The target was a DUF262 domain-containing protein from a Spirochaetota bacterium, possibly a single domain of it. Its site was a largely helical surface of aromatic side chains, bordered by arginine and lysine.

Target sequence: MSQNKQLNRIKWKYVQKVNIPTNVKNFLWDEDTVAPLEKLILRVLQYGNFDQIKYIYSTYPEETTDIINRYSDIRRGVKFWIVYWNKLHGHKYH

Starting minibinder, 88 residues: SMLEFLIEAMYKLLQNDEEFQKVLKKNGVKIADLEKELKNLKSEDDFENFLQKLAVKLEKSAPEVLFNVIMSVYDYAEEKEEEEEAEQ

Here is the predicted structure of the unmutated complex.
């Protein structure tokens, strides 16, 4: 698999391990039962459907917002939804 | 330009996507009014504001249809912009 263009070591900002929800487990094929929080969010943003992306944003709104601002290859439609949901919540993050 | 591709994608969906058309009709949104608004957009920020106003109208009634429409618009525009850059 030569899809990953970054040859540098990946450094997670949100390193705490969290349980992988069953409904997104297939996006984390290289993990067992837990994953770094940043990796979980990133994989859901990359591969998830509406309900999965809404779930991850609702659970981790500040981290999801930070991640869409740091990764340039997230689909722009996903970025639109995160920005839209942030505006609906009135600029407050948990 | 990215703006031209975004507007083109939205026109195509308004004219050809039957599920989107049904959602618009159910919510009292006229396609002709949306097409008129699209002609007045001057920037990508204007387009995002257009989408946000549309989302406010439709998200309670058909959130999944709206999600798919917005994903399709941006996917189309990104694909067209990549094609334009590759022609250099």
């Amino acid at each position: 698999m030569s899809q990953n263009k970054q040859l540098n070591r990946i450094k997670w900002k949100y390193v705490q391990k969290v349980n992988i929800p069953t409904n997104v487990k297939n996006f984390l094929w290289d993990e067992d039962t837990v994953a770094p929080l940043e990796k979980l969010i990133l994989r859901v943003l990359q591969y998830g459907n509406f309900d999965q992306i809404k779930y991850i944003y609702s659970t981790y709104p500040e981290e999801t917002t930070d991640i869409i601002n740091r990764y340039s290859d997230i689909r722009r439609g996903v970025k639109f939804w995160i920005v839209y949901w942030n505006k609906l919540h009135g600029h407050k993050y948990h | 330009s990215m703006l031209e591709f975004l507007i083109e994608a939205m026109y195509k969906l308004l004219q050809n996507d039957e599920e989107f058309q049904k959602v618009l009709k159910k919510n009292g949104v006229k396609i002709a009014d949306l097409e008129k608004e699209l002609k007045n957009l001057k920037s990508e920020d204007d387009f995002e504001n257009f989408l946000q106003k549309l989302a406010v109208k439709l998200e309670k009634s058909a959130p999944e249809v709206l999600f798919n429409v917005i994903m399709s618009v941006y996917d189309y525009a990104e694909e067209k912009e990549e094609e334009e850059e590759a022609e250099q």

All structures and binding effects here, however plausible, were computed rather than measured.

Round 1 changed the binder's I to K at position 7 and E to A at position 87, neither in steady contact with the target. Following these mutations, the complex was predicted to be about equally stable. The new side chains made no lasting contact either, and the starting design remained the running best.

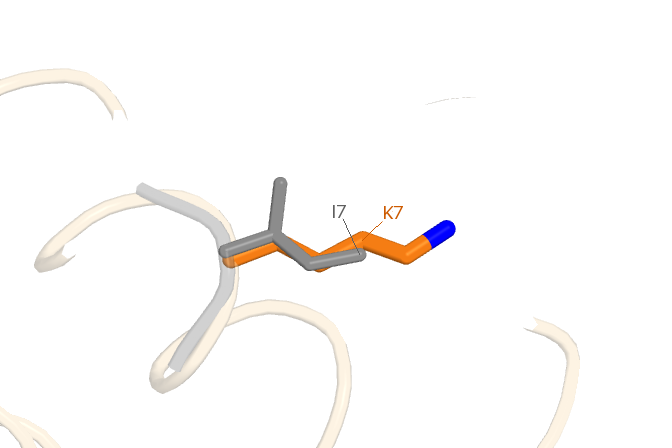
I to K at position 7, old side chain gray and new orange, with no target residue (blue in other close-ups) near enough to draw. Dashes in these pictures mark polar contacts in a single prediction; some don't hold up in repeat predictions, and the text doesn't count them.

Round 2 made L to E at position 6, E to T at 48 and E to D at 78. L6 had no steady partner, E48 grazed target R76 and F80, and E78 lay against R76, hydrogen bonding to its backbone. In this variant the modelled interaction was strengthened, and it became the running best. E6 and D78 both formed salt bridges with target R76, replacing one from binder E44, while T48 rested on target F80. Better pairing of the arginine's charge probably helped, though no mutation was tested alone.

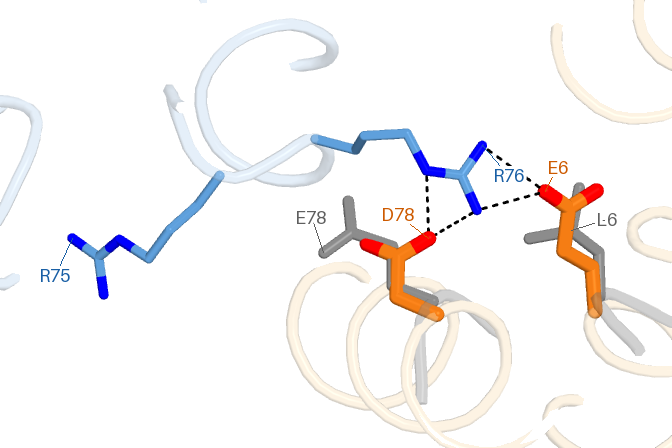
E to D at position 78 and L to E at 6, with target R75 and R76.

Round 3 tried E to V at position 6, E to G at 59 and F to M at 67. E6 had paired with target R76, E59 had hydrogen bonded to Y84, and F67 had covered N49, F50, I53 and W81. In silico, affinity fell sharply. V6 and G59 lost their partners, and M67 kept only target F50 and W81, so the damage may have been spread across the site.

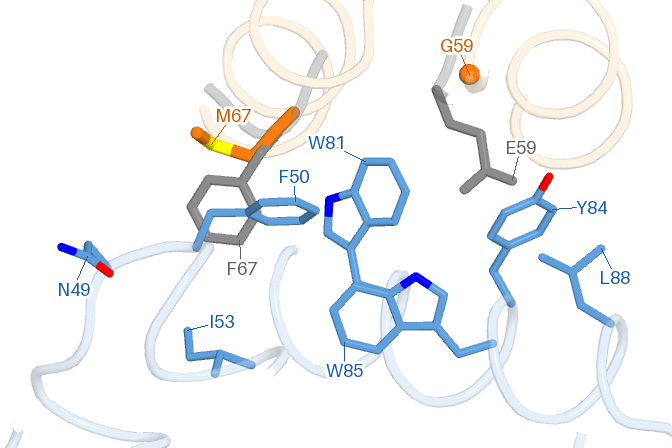
F to M at position 67 and E to G at 59, with target F50, I53, W81 and Y84.

Round 4 made Q to E at position 52 and V to L at 56. Q52 lay across target F80, Y84 and K87, hydrogen bonding to the lysine, and V56 met Y84. The modelled variant bound about as favorably as the running best, which was retained. E52 formed a salt bridge to target K87 and both residues preserved their packing, apparently an even exchange.

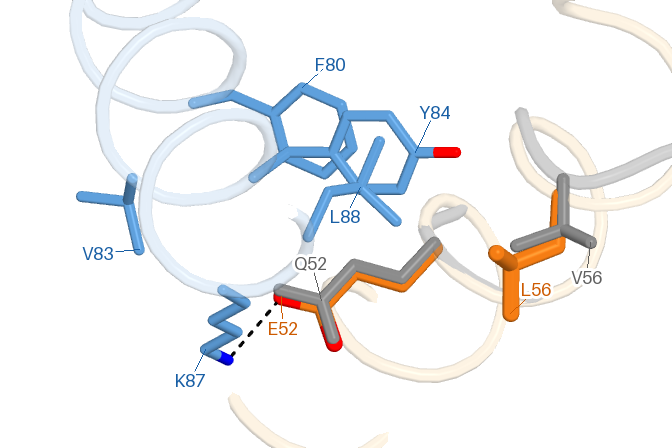
Q to E at position 52 and V to L at 56, with target F80, Y84 and K87.

Round 5 combined Q to D at position 52, P to M at 63 and Y to V at 74. On the target, Q52 had touched F80, Y84 and K87; P63, F50; and Y74, R76, G77 and F80. Once these mutations were introduced, the predicted interaction weakened greatly. D52 paired with target K87 but left the rings, M63 shifted to W81, and V74 reached only R76. The shorter side chains probably left the aromatic surface poorly covered.

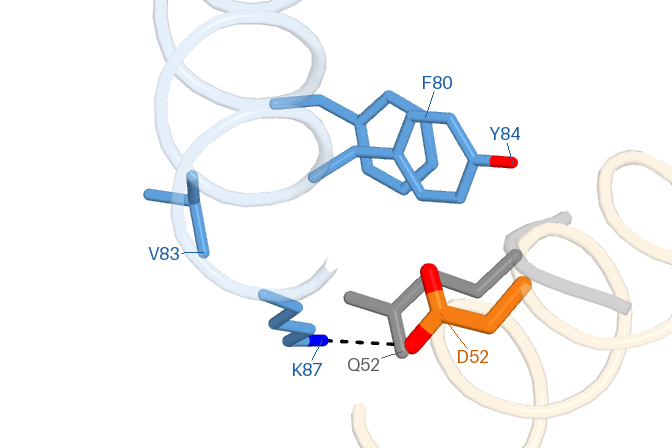
Q to D at position 52, with target F80, Y84 and K87.

Round 6 made F to L at position 67 and I to K at 70, where the old residues together covered target N49, F50, I53, F80 and W81. Following these changes, the computed complex was far less stable. The binder could not be placed reliably, so the new contacts were unknown, but burying a lysine among aromatic rings would plausibly be costly.

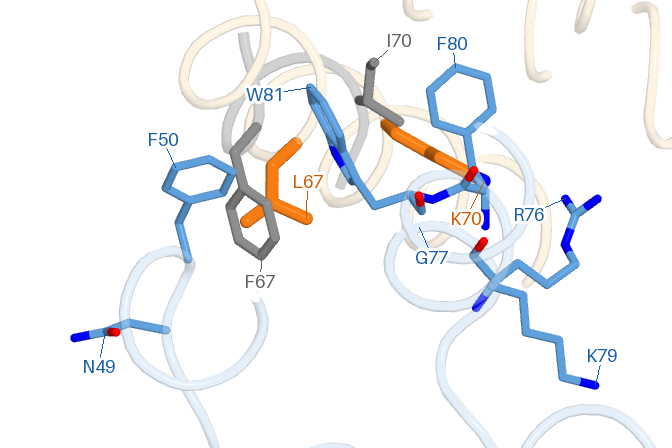
F to L at position 67 and I to K at 70, overlaid on the earlier design's pose, with target F50, F80 and W81.

Round 7 tried E to F at position 6, A to V at 55 and Y to H at 74. E6 had paired with target R76, A55 had touched Y84, and Y74 had spanned R76, G77 and F80. In this variant the predicted interaction was weakened. V55 added target F80 and W81, and H74 kept the tyrosine's partners, but F6 made no steady contact. Losing that salt bridge may have mattered, although binder E81 formed another.

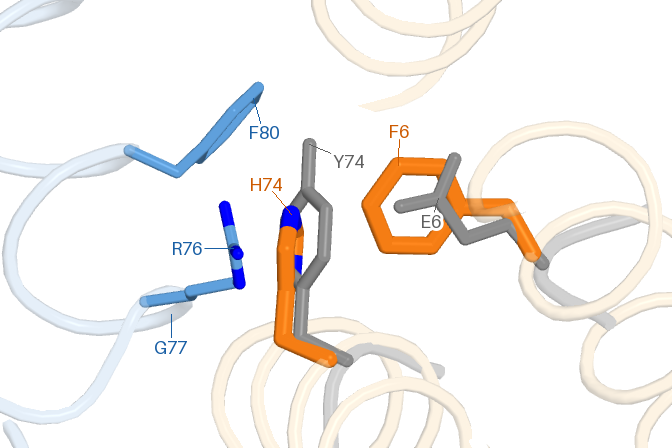
Y to H at position 74 and E to F at 6, with target R76, G77 and F80.

Round 8 made L to I at position 51 and I to V at 70, both against target F80, with I70 also on W81. In silico, affinity was essentially unaltered, and neither mutation was kept. The same contacts persisted, suggesting room for modest aliphatic swaps.

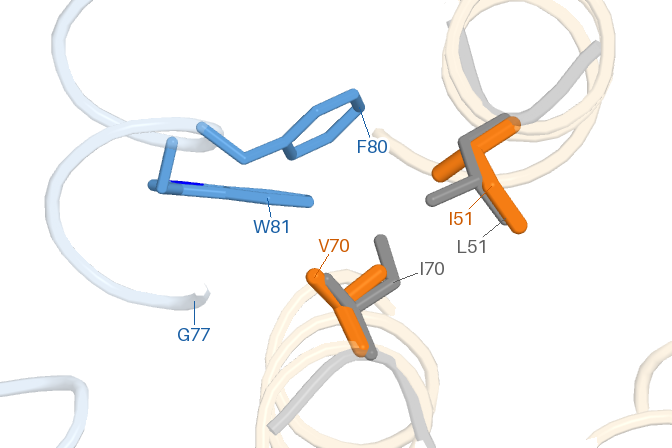
I to V at position 70 and L to I at 51, with target F80 and W81.

Round 9 changed I to F at position 70, facing target F80 and W81, and M to W at 71, facing R75, G77 and V78. The modelled variant bound less favorably than the running best. Both rings kept those partners, and W71 also reached target I53 and N49, while binder F67 lost N49. The indole may have crowded its neighbor.

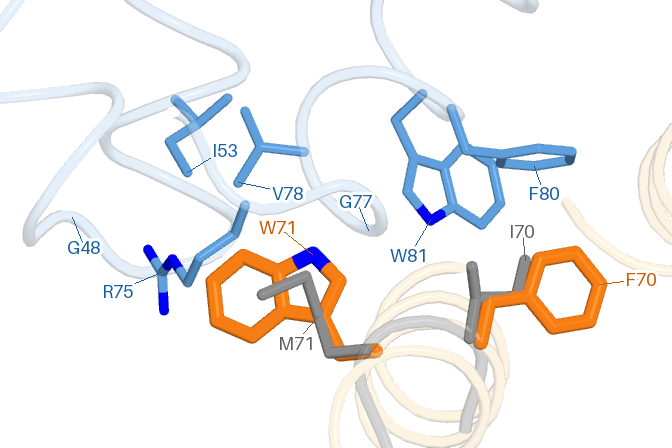
M to W at position 71 and I to F at 70, with target I53, V78, F80 and W81.

Round 10 paired V to A at position 56, which leaned on target Y84, with I to V at 70, over F80 and W81. Once both were introduced, the predicted interaction strengthened, giving a new running best. A56 kept only a backbone hydrogen bond to target Y84, V70 held its partners, and binder A55 gained W81, though packing on K87 and N49 loosened. Smaller side chains perhaps let the helices settle closer; V70 had brought no gain alongside I51.

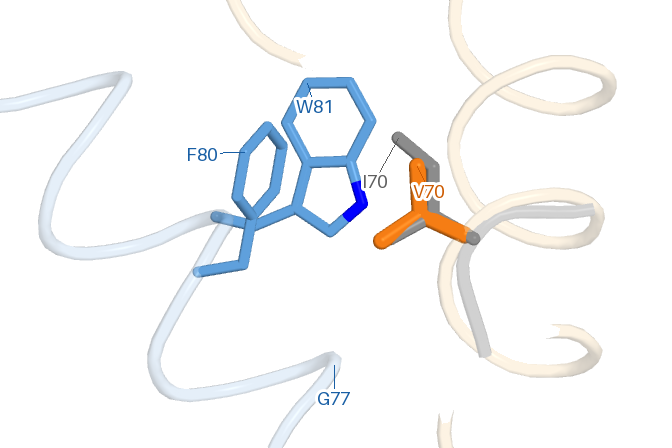
I to V at position 70, with target G77, F80 and W81.

Round 11 made A to M at position 56, backbone-bonded to target Y84, and M to L at 71, against R75, G77 and V78. Following these mutations, the modelled complex was about equally stable, and the running best stood. M56 added packing on target Y84 while L71 lost R75, possibly offsetting effects.

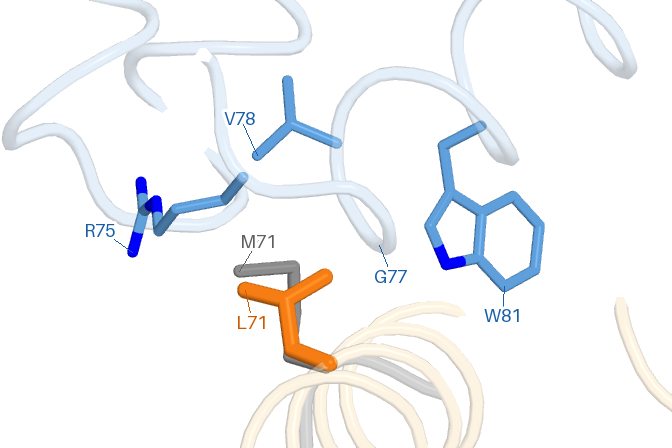
M to L at position 71, with target R75, G77 and V78.

Round 12 made E to K at position 59 and S to D at 72. By then E59 only brushed target Y84, W85 and L88, and S72 had no steady partner. In this variant the predicted interaction was strengthened, and both mutations were carried forward. Neither new residue held a target contact. Binder F67 gained a backbone hydrogen bond to target W81, but the contacts offered no direct explanation.

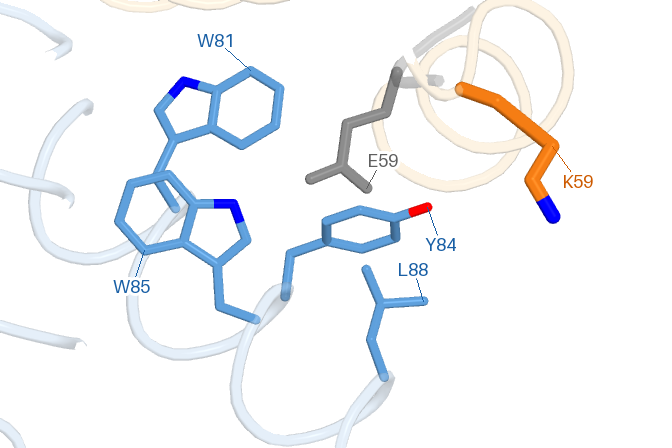
E to K at position 59, with target Y84, W85 and L88.

Round 13 tried E to N at position 6, the partner of target R76, and M to F at 71, over R75, G77 and V78. In silico, affinity dropped steeply. N6 scarcely reached the arginine, and F71 added target W81 as binder F67 lost its hydrogen bond there. Lost charge and added bulk were both plausible causes.

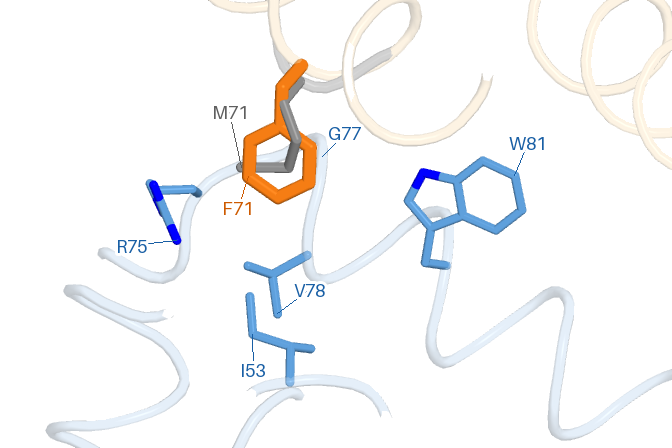
M to F at position 71, with target R75, V78 and W81.

Round 14 changed P to T at position 63, on target F50, and V to Y at 70, on F80 and W81. The modelled variant bound about as favorably as the running best and was not kept. T63 added target W81 and Y70 retained both rings, so position 70 apparently could accommodate some bulk.

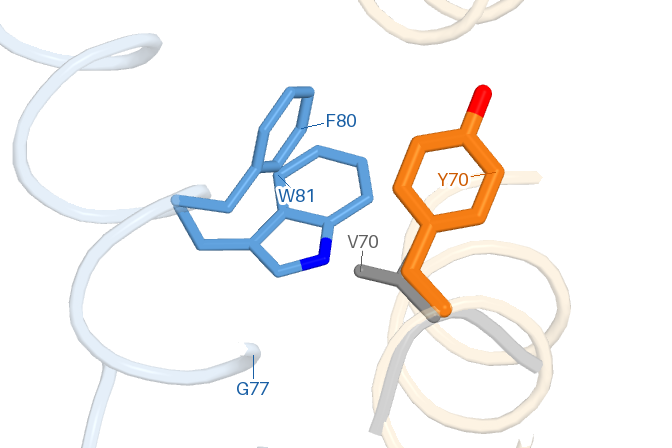
V to Y at position 70, with target F80 and W81.

Round 15 combined T to M at position 48, Q to D at 52 and F to Y at 67. On the target, T48 had touched F80; Q52, F80, Y84 and K87; and F67, F50, I53, W81 and W85. Once these were introduced, the computed interaction weakened greatly. M48 only skimmed target F80, D52 made just a salt bridge to K87, and Y67 lost I53 and W85. Thinner hydrophobic packing was the likely cost.

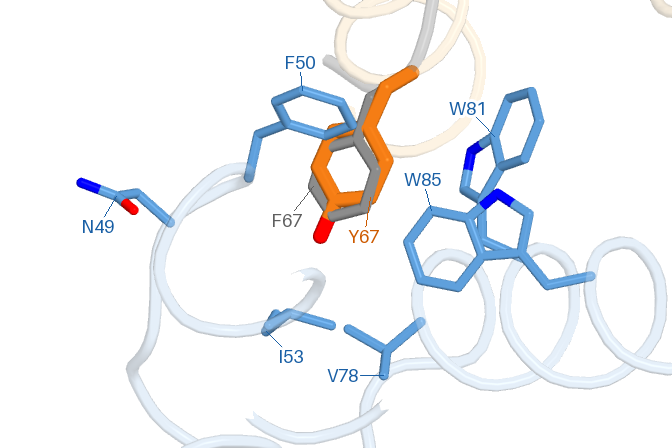
F to Y at position 67, with target F50, I53, W81 and W85.

Round 16 made L to Y at position 51, against target F80, and P to I at 63, against F50. Following these mutations, the predicted complex was much less stable. Both kept their partners and I63 added target W81, but binder A55 lost W81, the backbone hydrogen bonds from A56 and F67 disappeared, and binder E64 approached the like-charged target D51. The larger residues may have shifted the binder's seating.

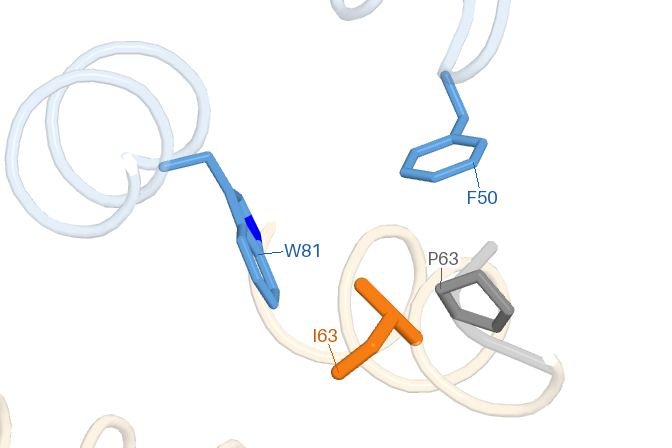
P to I at position 63, with target F50 and W81.

Round 17 tried A to L at position 55, L to Y at 66 and M to F at 71. On the target, A55 had met W81 and Y84; L66, W81; and M71, R75, G77 and V78. In this variant the modelled interaction was severely weakened. Each replacement touched target W81, yet F71 lost R75, binder F67 lost I53, and A56 lost its bond to Y84, suggesting overpacking around the tryptophan.

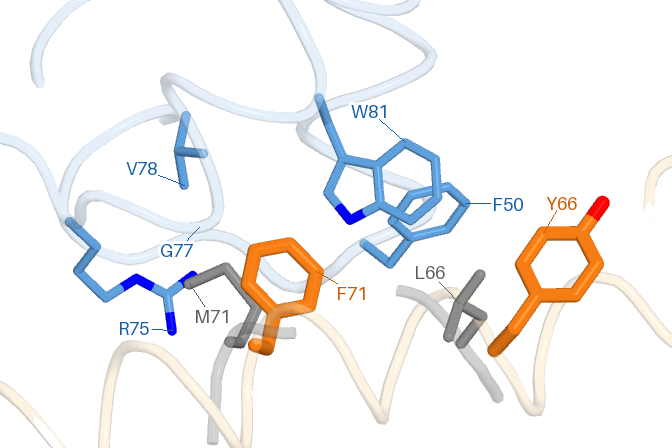
M to F at position 71 and L to Y at 66, with target F50, V78 and W81.

Round 18 made E to L at position 6, E to Q at 44 and E to N at 64. E6 had paired with target R76, E44 had grazed it, and E64 had rested on F50. In silico, affinity was far lower. N64 stayed on target F50, while L6 and Q44 made no steady contact, pointing to lost negative charge around R76 as a probable cause.

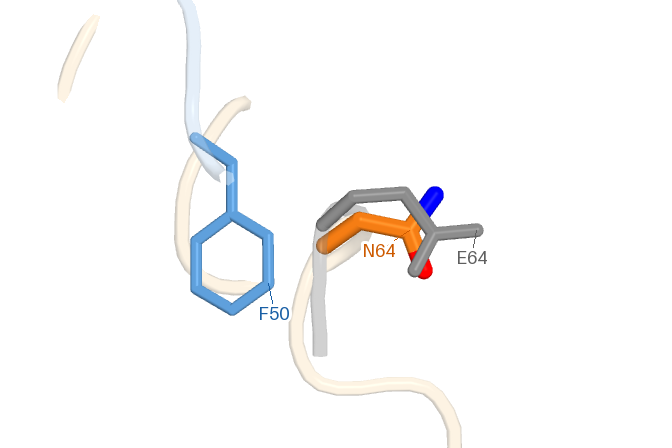
E to N at position 64, with target F50.

Round 19 changed E to W at position 6, paired with target R76, and Q to W at 52, across F80, Y84 and K87. The modelled variant bound less favorably than the running best. W6 hardly met the arginine, and W52 kept the packing without the hydrogen bond to target K87. Extra aromatic surface seemingly could not replace those polar interactions.

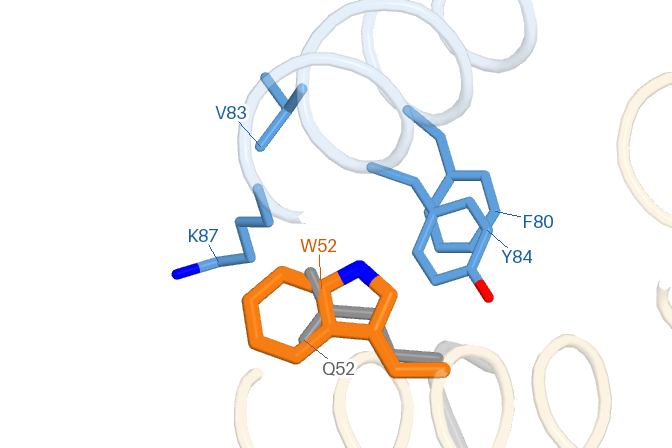
Q to W at position 52, with target F80, Y84 and K87.

The best design overall came from round 12, carried E6, T48, A56, K59, V70, D72 and D78, and was predicted to bind far better than the start.

Final sequence: SMLEFEIEAMYKLLQNDEEFQKVLKKNGVKIADLEKELKNLKSEDDFTNFLQKLAAKLKKSAPEVLFNVVMDVYDYADEKEEEEEAEQ

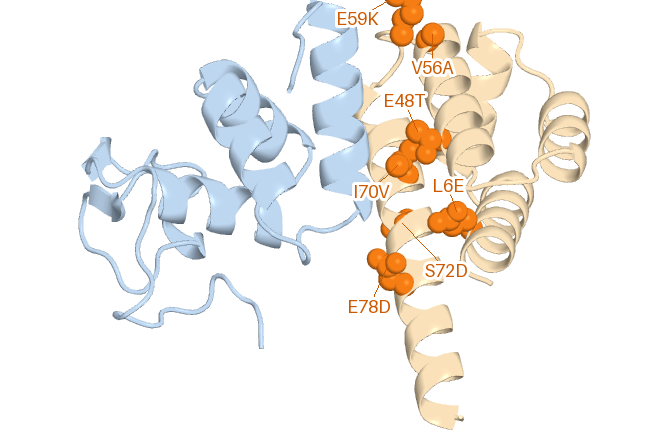
The final complex, target pale blue and binder pale orange, with side chains that differ from the start as orange spheres.

The predictions favored acidic binder residues at positions 6 and 78 around target R76, with Y74 alongside. Every variant that gave up E6 fared worse, though each carried other mutations. Over the target's F50, F80, W81 and Y84, they favored close, mostly hydrophobic packing: phenylalanine at binder position 67, small residues at 48, 55 and 56, and aliphatic side chains at 51, 66 and 71. Position 52 suited glutamine or glutamate, long enough to cross the rings and bond to target K87. Positions 56 and 70 tolerated some variation in size, and K59 with D72 was favored for unclear reasons. Judging from combined mutations, the things to avoid were aspartate at 52, lysine at 70, replacing F67 or Y74, and added bulk at 51, 55, 66 or 71.